The site on this dual specificity protein phosphatase, from the fish group Euteleosteomorpha, poses a problem of mixed chemistry. It is built largely of loops, where exposed backbone groups lie among acidic, basic and hydrophobic side chains. A binder covering it must compensate for the water it displaces from the polar groups while fitting the nonpolar surface between them.

Target sequence: MAFMSRFSRSRSSSRSPSRKDSERSSPILTVSELERLLYTGKTACNHADEVWPRLYIGDQDIASDRRELAKLGITHILNCAQTKWRGGAEYYAGMNITYHGIEAHDSPTFDMSVNFYPASEFIHKALTSGGKVLVHCTVGVSRSATLVLAYLMIRQNLTLVEAIKTVKDHRGVIPNRGFLRQLNGLDSILRESRKTSP

Starting minibinder, 85 residues: SRMEELLEEVRRARESSDEEEIRAFERVLEEIIREAEDPEVRDQARHLLEILRRFFDPADALGRFDLVISRIIMREMRYQRRRRQ

Backbone model:
């Protein structure tokens, strides 16, 4: 269902002076323009950064630090860089952590889009259950960031630019150009879907 | 400047073999740790070096390591410029 009310904090969502203005005000950017937008954000990355309430992007270091995960209260882990010899559900045995792993490569030619909806469902279920979610890869700037951006677009009904603006000042993310291209594709599909929804 | 040279070294490493790329990134990060004036840049470089040494997976390649390293170098260059004003 449409979510435009989530962006109306500064004004009443039903009060927009223009019917067309109330539908869409967010720009559509090229990959190069998206990269420039990302560069206006934070440059630093901590091991884990909260980019949305109870939603964290992190690196492999934090994912391997069971004591710190417990201190943060992480209940769900989405590993975007799973390998056969590192990680997996058994690593977190006894911690009451729900785990899902994706074997994704940080390459512009890797099709990350097949993971957009399954990853978004995992994150959504975790957050609606009151949990805290860590979405991580090795460095925590490309693969994990891409899937978190997709989640914000799919489940929180943000445009790509809005999702980037939500994340960029919390963690210095820089998805690769292929992933940005794929996110632009998702943005286009979602904008079209929203036009057919009253 | 030395930071500009490191930035170019990072760019060149993307064109080399995986082993050469890893060694180049290690060398660059070690030098940032020694030379950077911004303590946050030094901390970020130590963090990245640990990830590279402990968590490297040949099947995963280095992904965006080149860009992450480049960004902390550029942060250091801005820091040095402000202090030398």

The binder met the target through helix 3, helix 4 and the loop joining them. Every structure and binding outcome described here came from computation, and none was measured.

## Variant 1: His47→Arg

The binder's His47, in helix 3, lay against the target's own His47 and hydrogen-bonded to it and to target Asp59. Arginine was predicted to improve binding, and this variant became the parent.

Arg47 kept the histidine contact, formed a salt bridge with target Asp59 and reached the backbone of target Val139. Its length and charge probably outweighed the cost of approaching the target's positive Arg171.

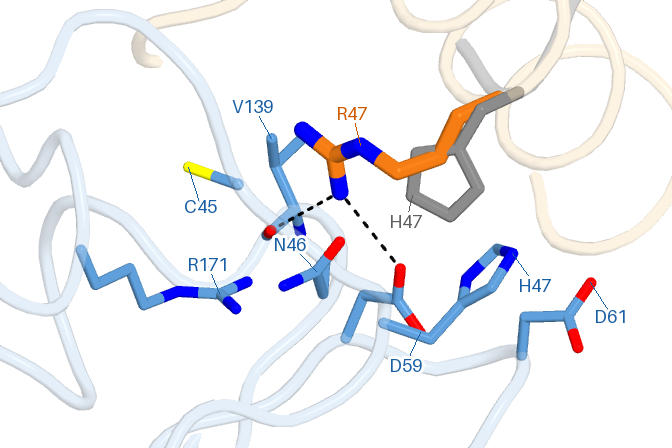
His47→Arg near target His47, Asp59, Val139 and Arg171, with the old side chain gray, the new one orange and target residues blue. The close-ups each come from a single predicted structure, whose polar contacts are dashed; the text goes by what most predictions agree on, which may be fewer bonds.

## Variant 2: Arg71→Tyr

From helix 4, Arg71 rested on target Tyr39, Thr43 and Ile174 and hydrogen-bonded to the backbone of target Lys42. The tyrosine variant came out far behind in the prediction and was dropped.

It could not be placed reliably on the target. A rigid ring may be a poor substitute for a flexible chain that both packs and donates hydrogen bonds to backbone carbonyls.

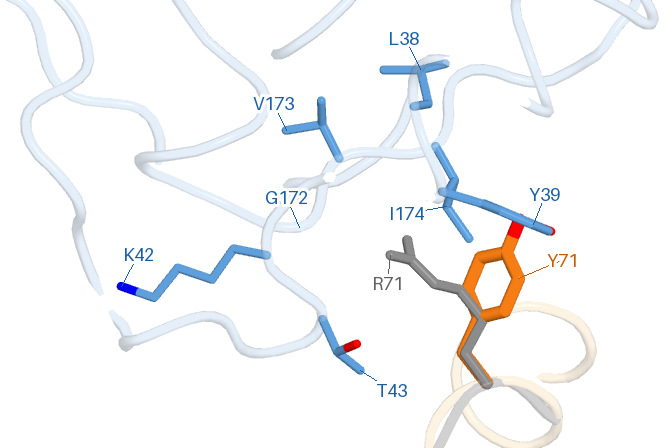
Arg71→Tyr, overlaid on the parent's pose, with target Tyr39, Lys42, Thr43 and Ile174.

## Variant 3: Asp60→Ser

Asp60, in the binder's connecting loop, made a hydrogen bond to target Thr138 and a salt bridge with target Arg143. The predicted effect of serine was negative, so aspartate stayed.

The modelled binding arrangement was uncertain. Serine can hydrogen-bond but carries no charge, which suggested that an acid was useful beside the target's arginine.

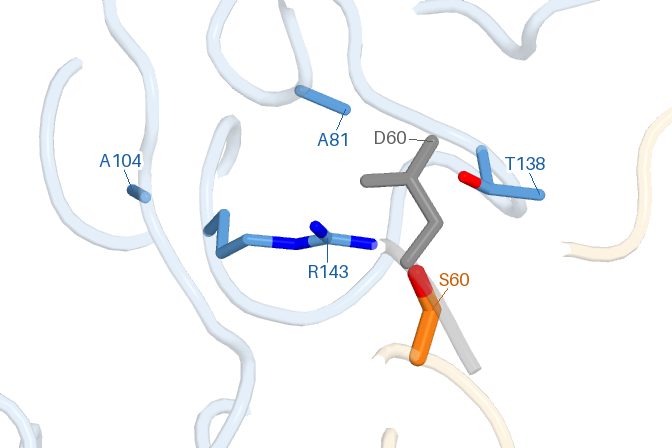
Asp60→Ser with target Thr138 and Arg143.

## Variant 4: Gly63→Arg

Gly63 in helix 4 only grazed target Asp106. Its replacement was predicted to be strongly deleterious, and the parent was retained.

No dependable complex emerged to show whether arginine paired with that acid. One possibility was that the helix passed too close to the target to accommodate a large side chain.

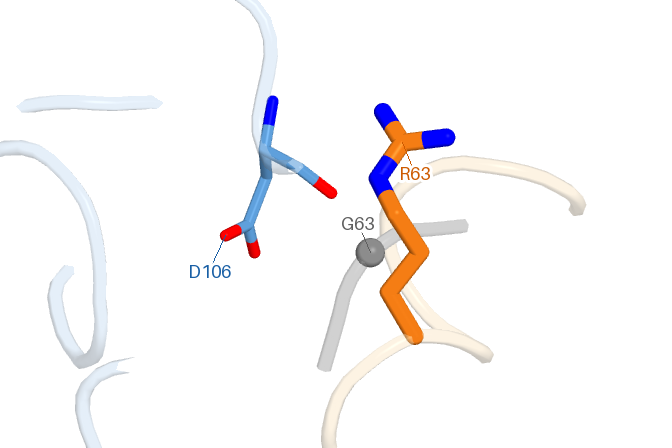
Gly63→Arg beside target Asp106.

## Variant 5: Arg64→Glu

Arg64, the next residue of helix 4, lay across target Val141, Ser142, Ile174 and Asn176. Reversing its charge was predicted to improve binding greatly, and the variant became the new parent.

Glu64 hydrogen-bonded to the backbone of target Val139, Val141 and Ser142 and formed a salt bridge with target Arg143. These residues belong to the phosphate-binding loop that follows the target's catalytic Cys137, so the carboxylate plausibly acted as a phosphate mimic. The gain came despite the nearby negative charge of target Asp106 and the loss of binder Asp60's salt bridge.

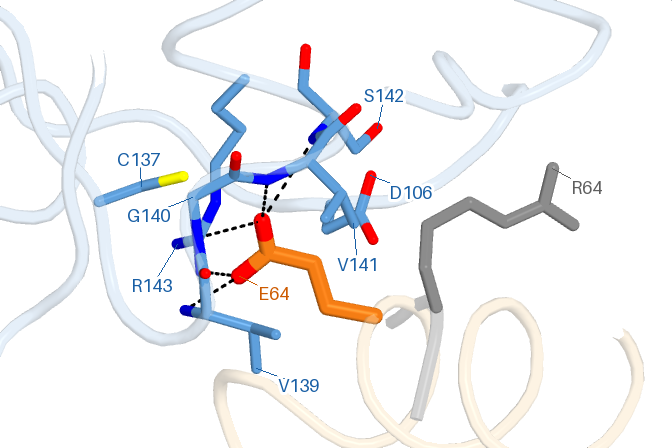
Arg64→Glu with target Asp106 and the stretch from Cys137 to Arg143.

## Variant 6: Asp43→Arg and Leu67→Val

Asp43 in helix 3 had no lasting contact with the target, while Leu67 in helix 4 touched target Ile174 and Asn176. Together the replacements came out ahead in the prediction, and both were carried forward.

Arg43 hydrogen-bonded to target Asn46, and Val67 stayed against target Ile174. Elsewhere, binder Ile51 met target Thr138, and binder Asp60 recovered its salt bridge. The new polar contact or the smaller hydrophobic group might have helped, but their contributions could not be separated.

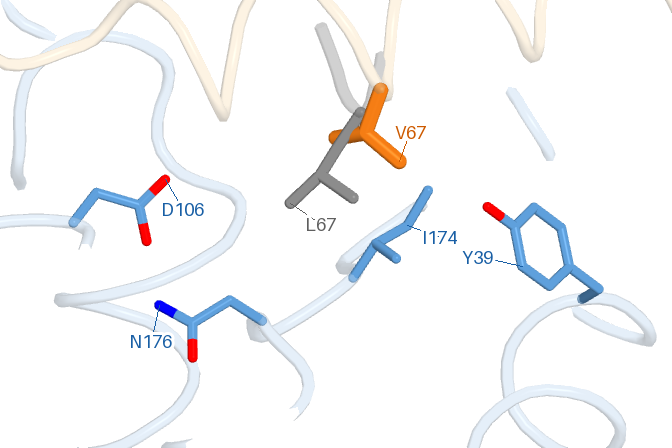
Leu67→Val with target Tyr39, Ile174 and Asn176.

## Variant 7: Phe55→His

The binder's loop residue Phe55 leaned on target Gln60. Histidine was predicted to be roughly neutral and was not adopted.

His55 preserved that contact and added a hydrogen bond to target Thr138, while binder Arg54 stopped packing against target Asp61. These changes may have offset each other, or the position may simply have contributed little.

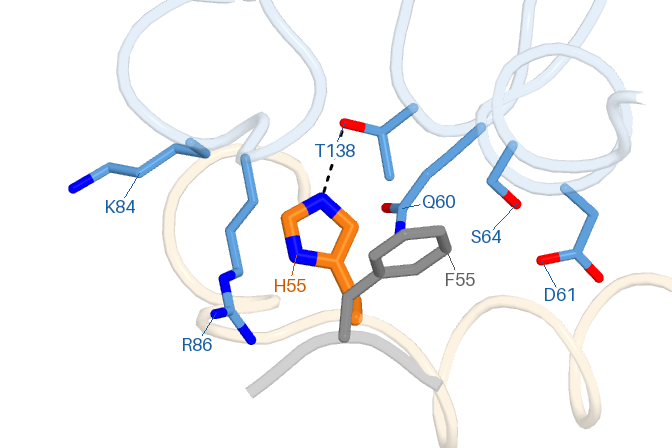
Phe55→His with target Gln60, Asp61 and Thr138.

## Variant 8: Arg47→Glu

In the parent, Arg47 paired with target Asp59, hydrogen-bonded to the backbone of target Cys45 and Val139, and packed along target Cys45 to His47. Glutamate had a large negative predicted effect, and arginine remained.

Glu47 merely brushed target Cys45 and His47, and the binder's Arg43 and Gln44 lost hydrogen bonds. An acid would be repelled by target Asp59 and could not donate to backbone carbonyls, which probably loosened this part of helix 3.

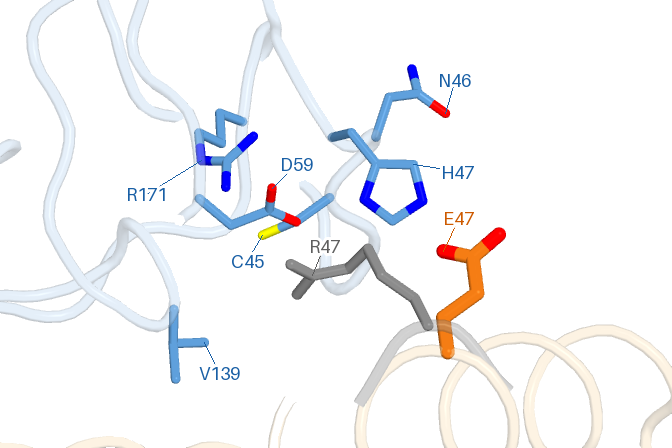
Arg47→Glu with target Cys45, His47, Asp59 and Val139.

## Variant 9: Phe56→Arg and Glu64→Asp

Phe56 in the binder's loop made no persistent target contact, whereas Glu64 occupied the target's phosphate-binding loop. The pair was predicted to impair binding severely, and neither replacement was kept.

Arg56 found no steady partner either. Asp64 retained the salt bridge to target Arg143 and the bond to target Val139, but missed the backbone of target Val141 and Ser142. Shorter reach was a likely cause, although an effect of Arg56 could not be excluded.

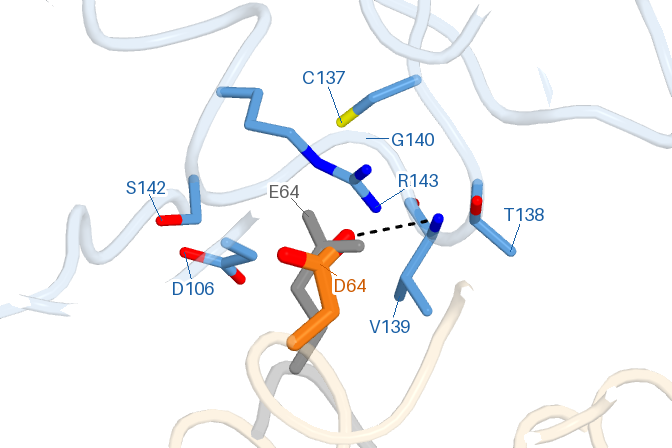
Glu64→Asp with target Val139, Ser142 and Arg143.

## Variant 10: Glu64→Gly

This replacement removed the binder side chain that engaged target Val139, Val141, Ser142 and Arg143. The variant fell far behind the parent in the prediction and was set aside.

Gly64 retained only the hydrogen bond from its own backbone to target Asp106. As a single replacement, it supported a central role for the glutamate side chain, though glycine may also have destabilized helix 4.

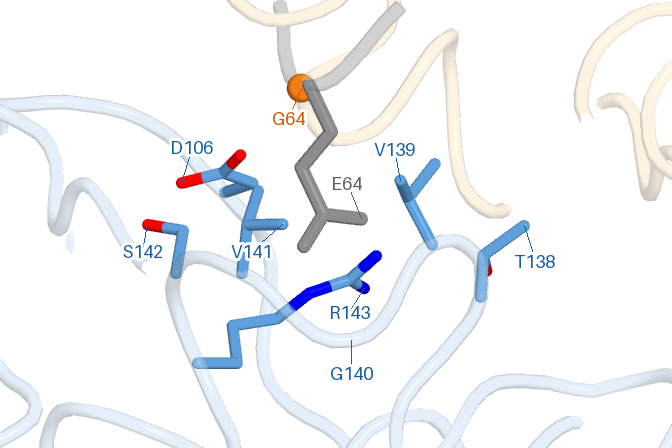
Glu64→Gly with target Asp106, Val141, Ser142 and Arg143.

## Variant 11: Val67→Leu and Ile72→Ser

In helix 4, Val67 sat against target Ile174, and Ile72 scarcely reached target Thr43. The predicted effect of the pair was strongly negative, leaving the parent unchanged.

The binder shifted on the target, with Leu67 only skimming target Ile174 and Ser72 making no stable contact. Binder Asp60 also lost its salt bridge. Leucine had been tolerated in earlier parents, so losing Ile72 may have disturbed the binder's own packing, but that replacement was not examined alone.

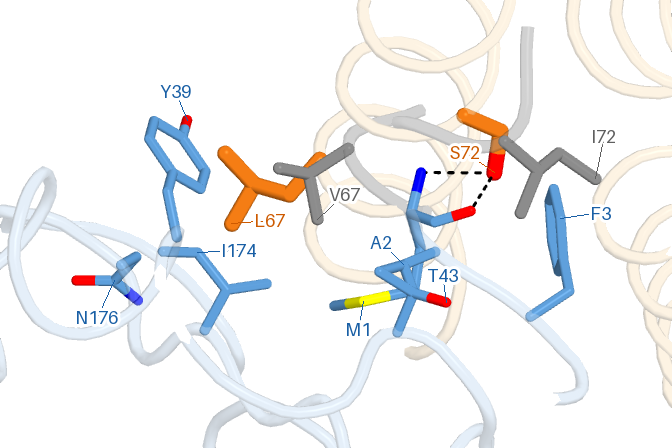
Val67→Leu and Ile72→Ser with target Tyr39, Thr43 and Ile174.

## Variant 12: Gln44→Leu and Arg47→Tyr

Gln44 in helix 3 touched target Ala44 and hydrogen-bonded to the backbone of target Cys45, while Arg47 held the salt bridge to target Asp59. This combination was predicted to be highly deleterious and was discarded.

Leu44 packed against target Thr43 and Ala44 without the backbone bond. Tyr47 hydrogen-bonded to target Asp59, Arg171 and the Val139 backbone, but offered no positive charge. Either loss, or both, could have accounted for the decline.

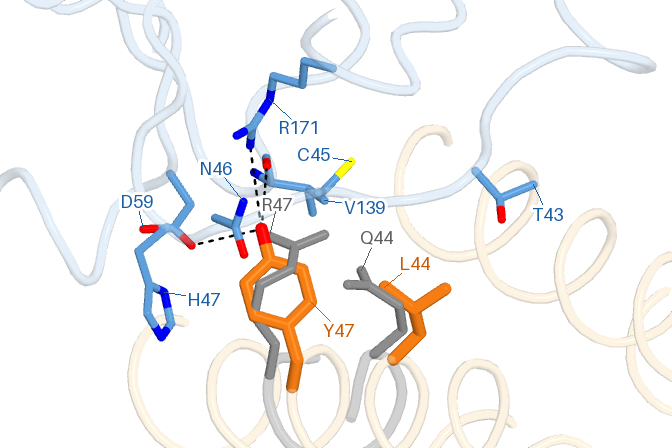
Gln44→Leu and Arg47→Tyr with target Thr43, Cys45, Asp59 and Arg171.

## Variant 13: Phe65→Trp

Phe65 in helix 4 covered target Val139. Tryptophan was predicted to impair binding, so phenylalanine stayed.

The larger ring still met that valine, but binder Asp60 lost a hydrogen bond to target His105, and binder Ala61 left target Thr138. The extra bulk may have displaced the binder's loop, at a cost that new contacts elsewhere did not repay.

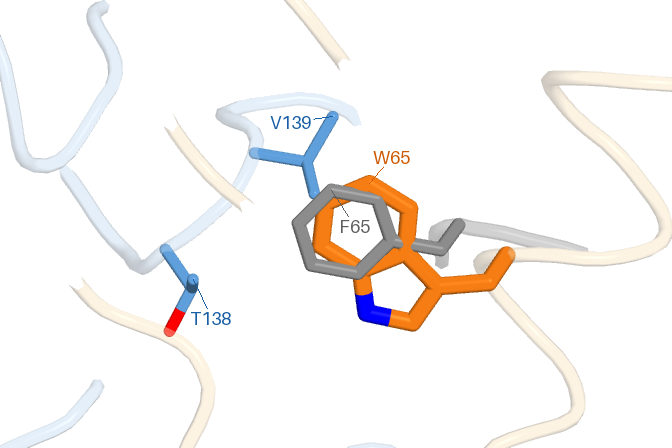
Phe65→Trp with target Thr138 and Val139.

## Variant 14: Phe55→Asp

An acid replaced the loop phenylalanine that rested on target Gln60. The prediction was essentially unchanged, and the parent was kept.

Asp55 exchanged that packing for a salt bridge with target Arg86. With aromatic, polar and acidic residues faring alike, the position appeared permissive, perhaps because water competed for its contacts.

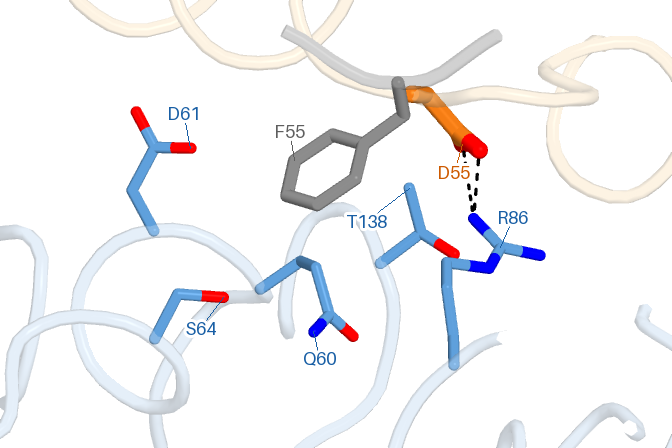
Phe55→Asp with target Gln60 and Arg86.

## Variant 15: Phe65→Leu

Leucine took the place of the binder ring lying on target Val139. The variant came out about level in the prediction and did not displace the parent.

Leu65 maintained the valine contact, although binder Glu64 lost its bond to the backbone of target Val141 and some helix 3 packing lapsed. The contacts did not explain why those losses cost so little. Alongside the tryptophan result, this suggested that moderate size mattered more than aromaticity.

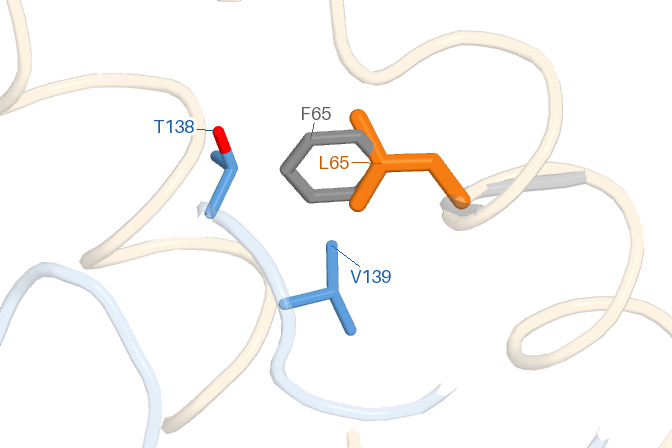
Phe65→Leu with target Thr138 and Val139.

## The final design and the target's preferences

The best design was variant 6, carrying Asp43→Arg, His47→Arg, Arg64→Glu and Leu67→Val. It came out far ahead of the start in the prediction, with a confidently modelled interface.

Final sequence: SRMEELLEEVRRARESSDEEEIRAFERVLEEIIREAEDPEVRRQARRLLEILRRFFDPADALGEFDVVISRIIMREMRYQRRRRQ

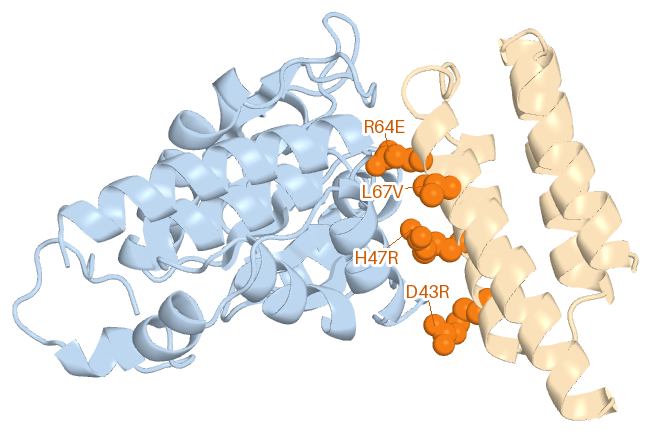
The final complex, with the target pale blue, the binder pale orange and side chains that differ from the start as orange spheres.

The predictions favor glutamate at binder position 64, long enough to engage both the backbone of the target's phosphate-binding loop and its Arg143, supported by aspartate at binder position 60. They also favor binder arginines at position 47, facing target Asp59, and at position 71, facing the backbone around target Lys42. Position 65 suits a moderately sized hydrophobic group, phenylalanine or leucine, against target Val139, while position 55 accepts varied chemistry. The binder's Arg43, Gln44, Val67 and Ile72 are reasonable to retain, though the evidence comes only from paired replacements.

The predictions disfavor arginine, glycine and probably aspartate at binder position 64, as well as glutamate at 47, serine at 60, arginine at 63, tryptophan at 65 and tyrosine at 71. Overall, they favor charged side chains that reach the target's exposed backbone, surrounded by hydrophobic contacts of modest bulk.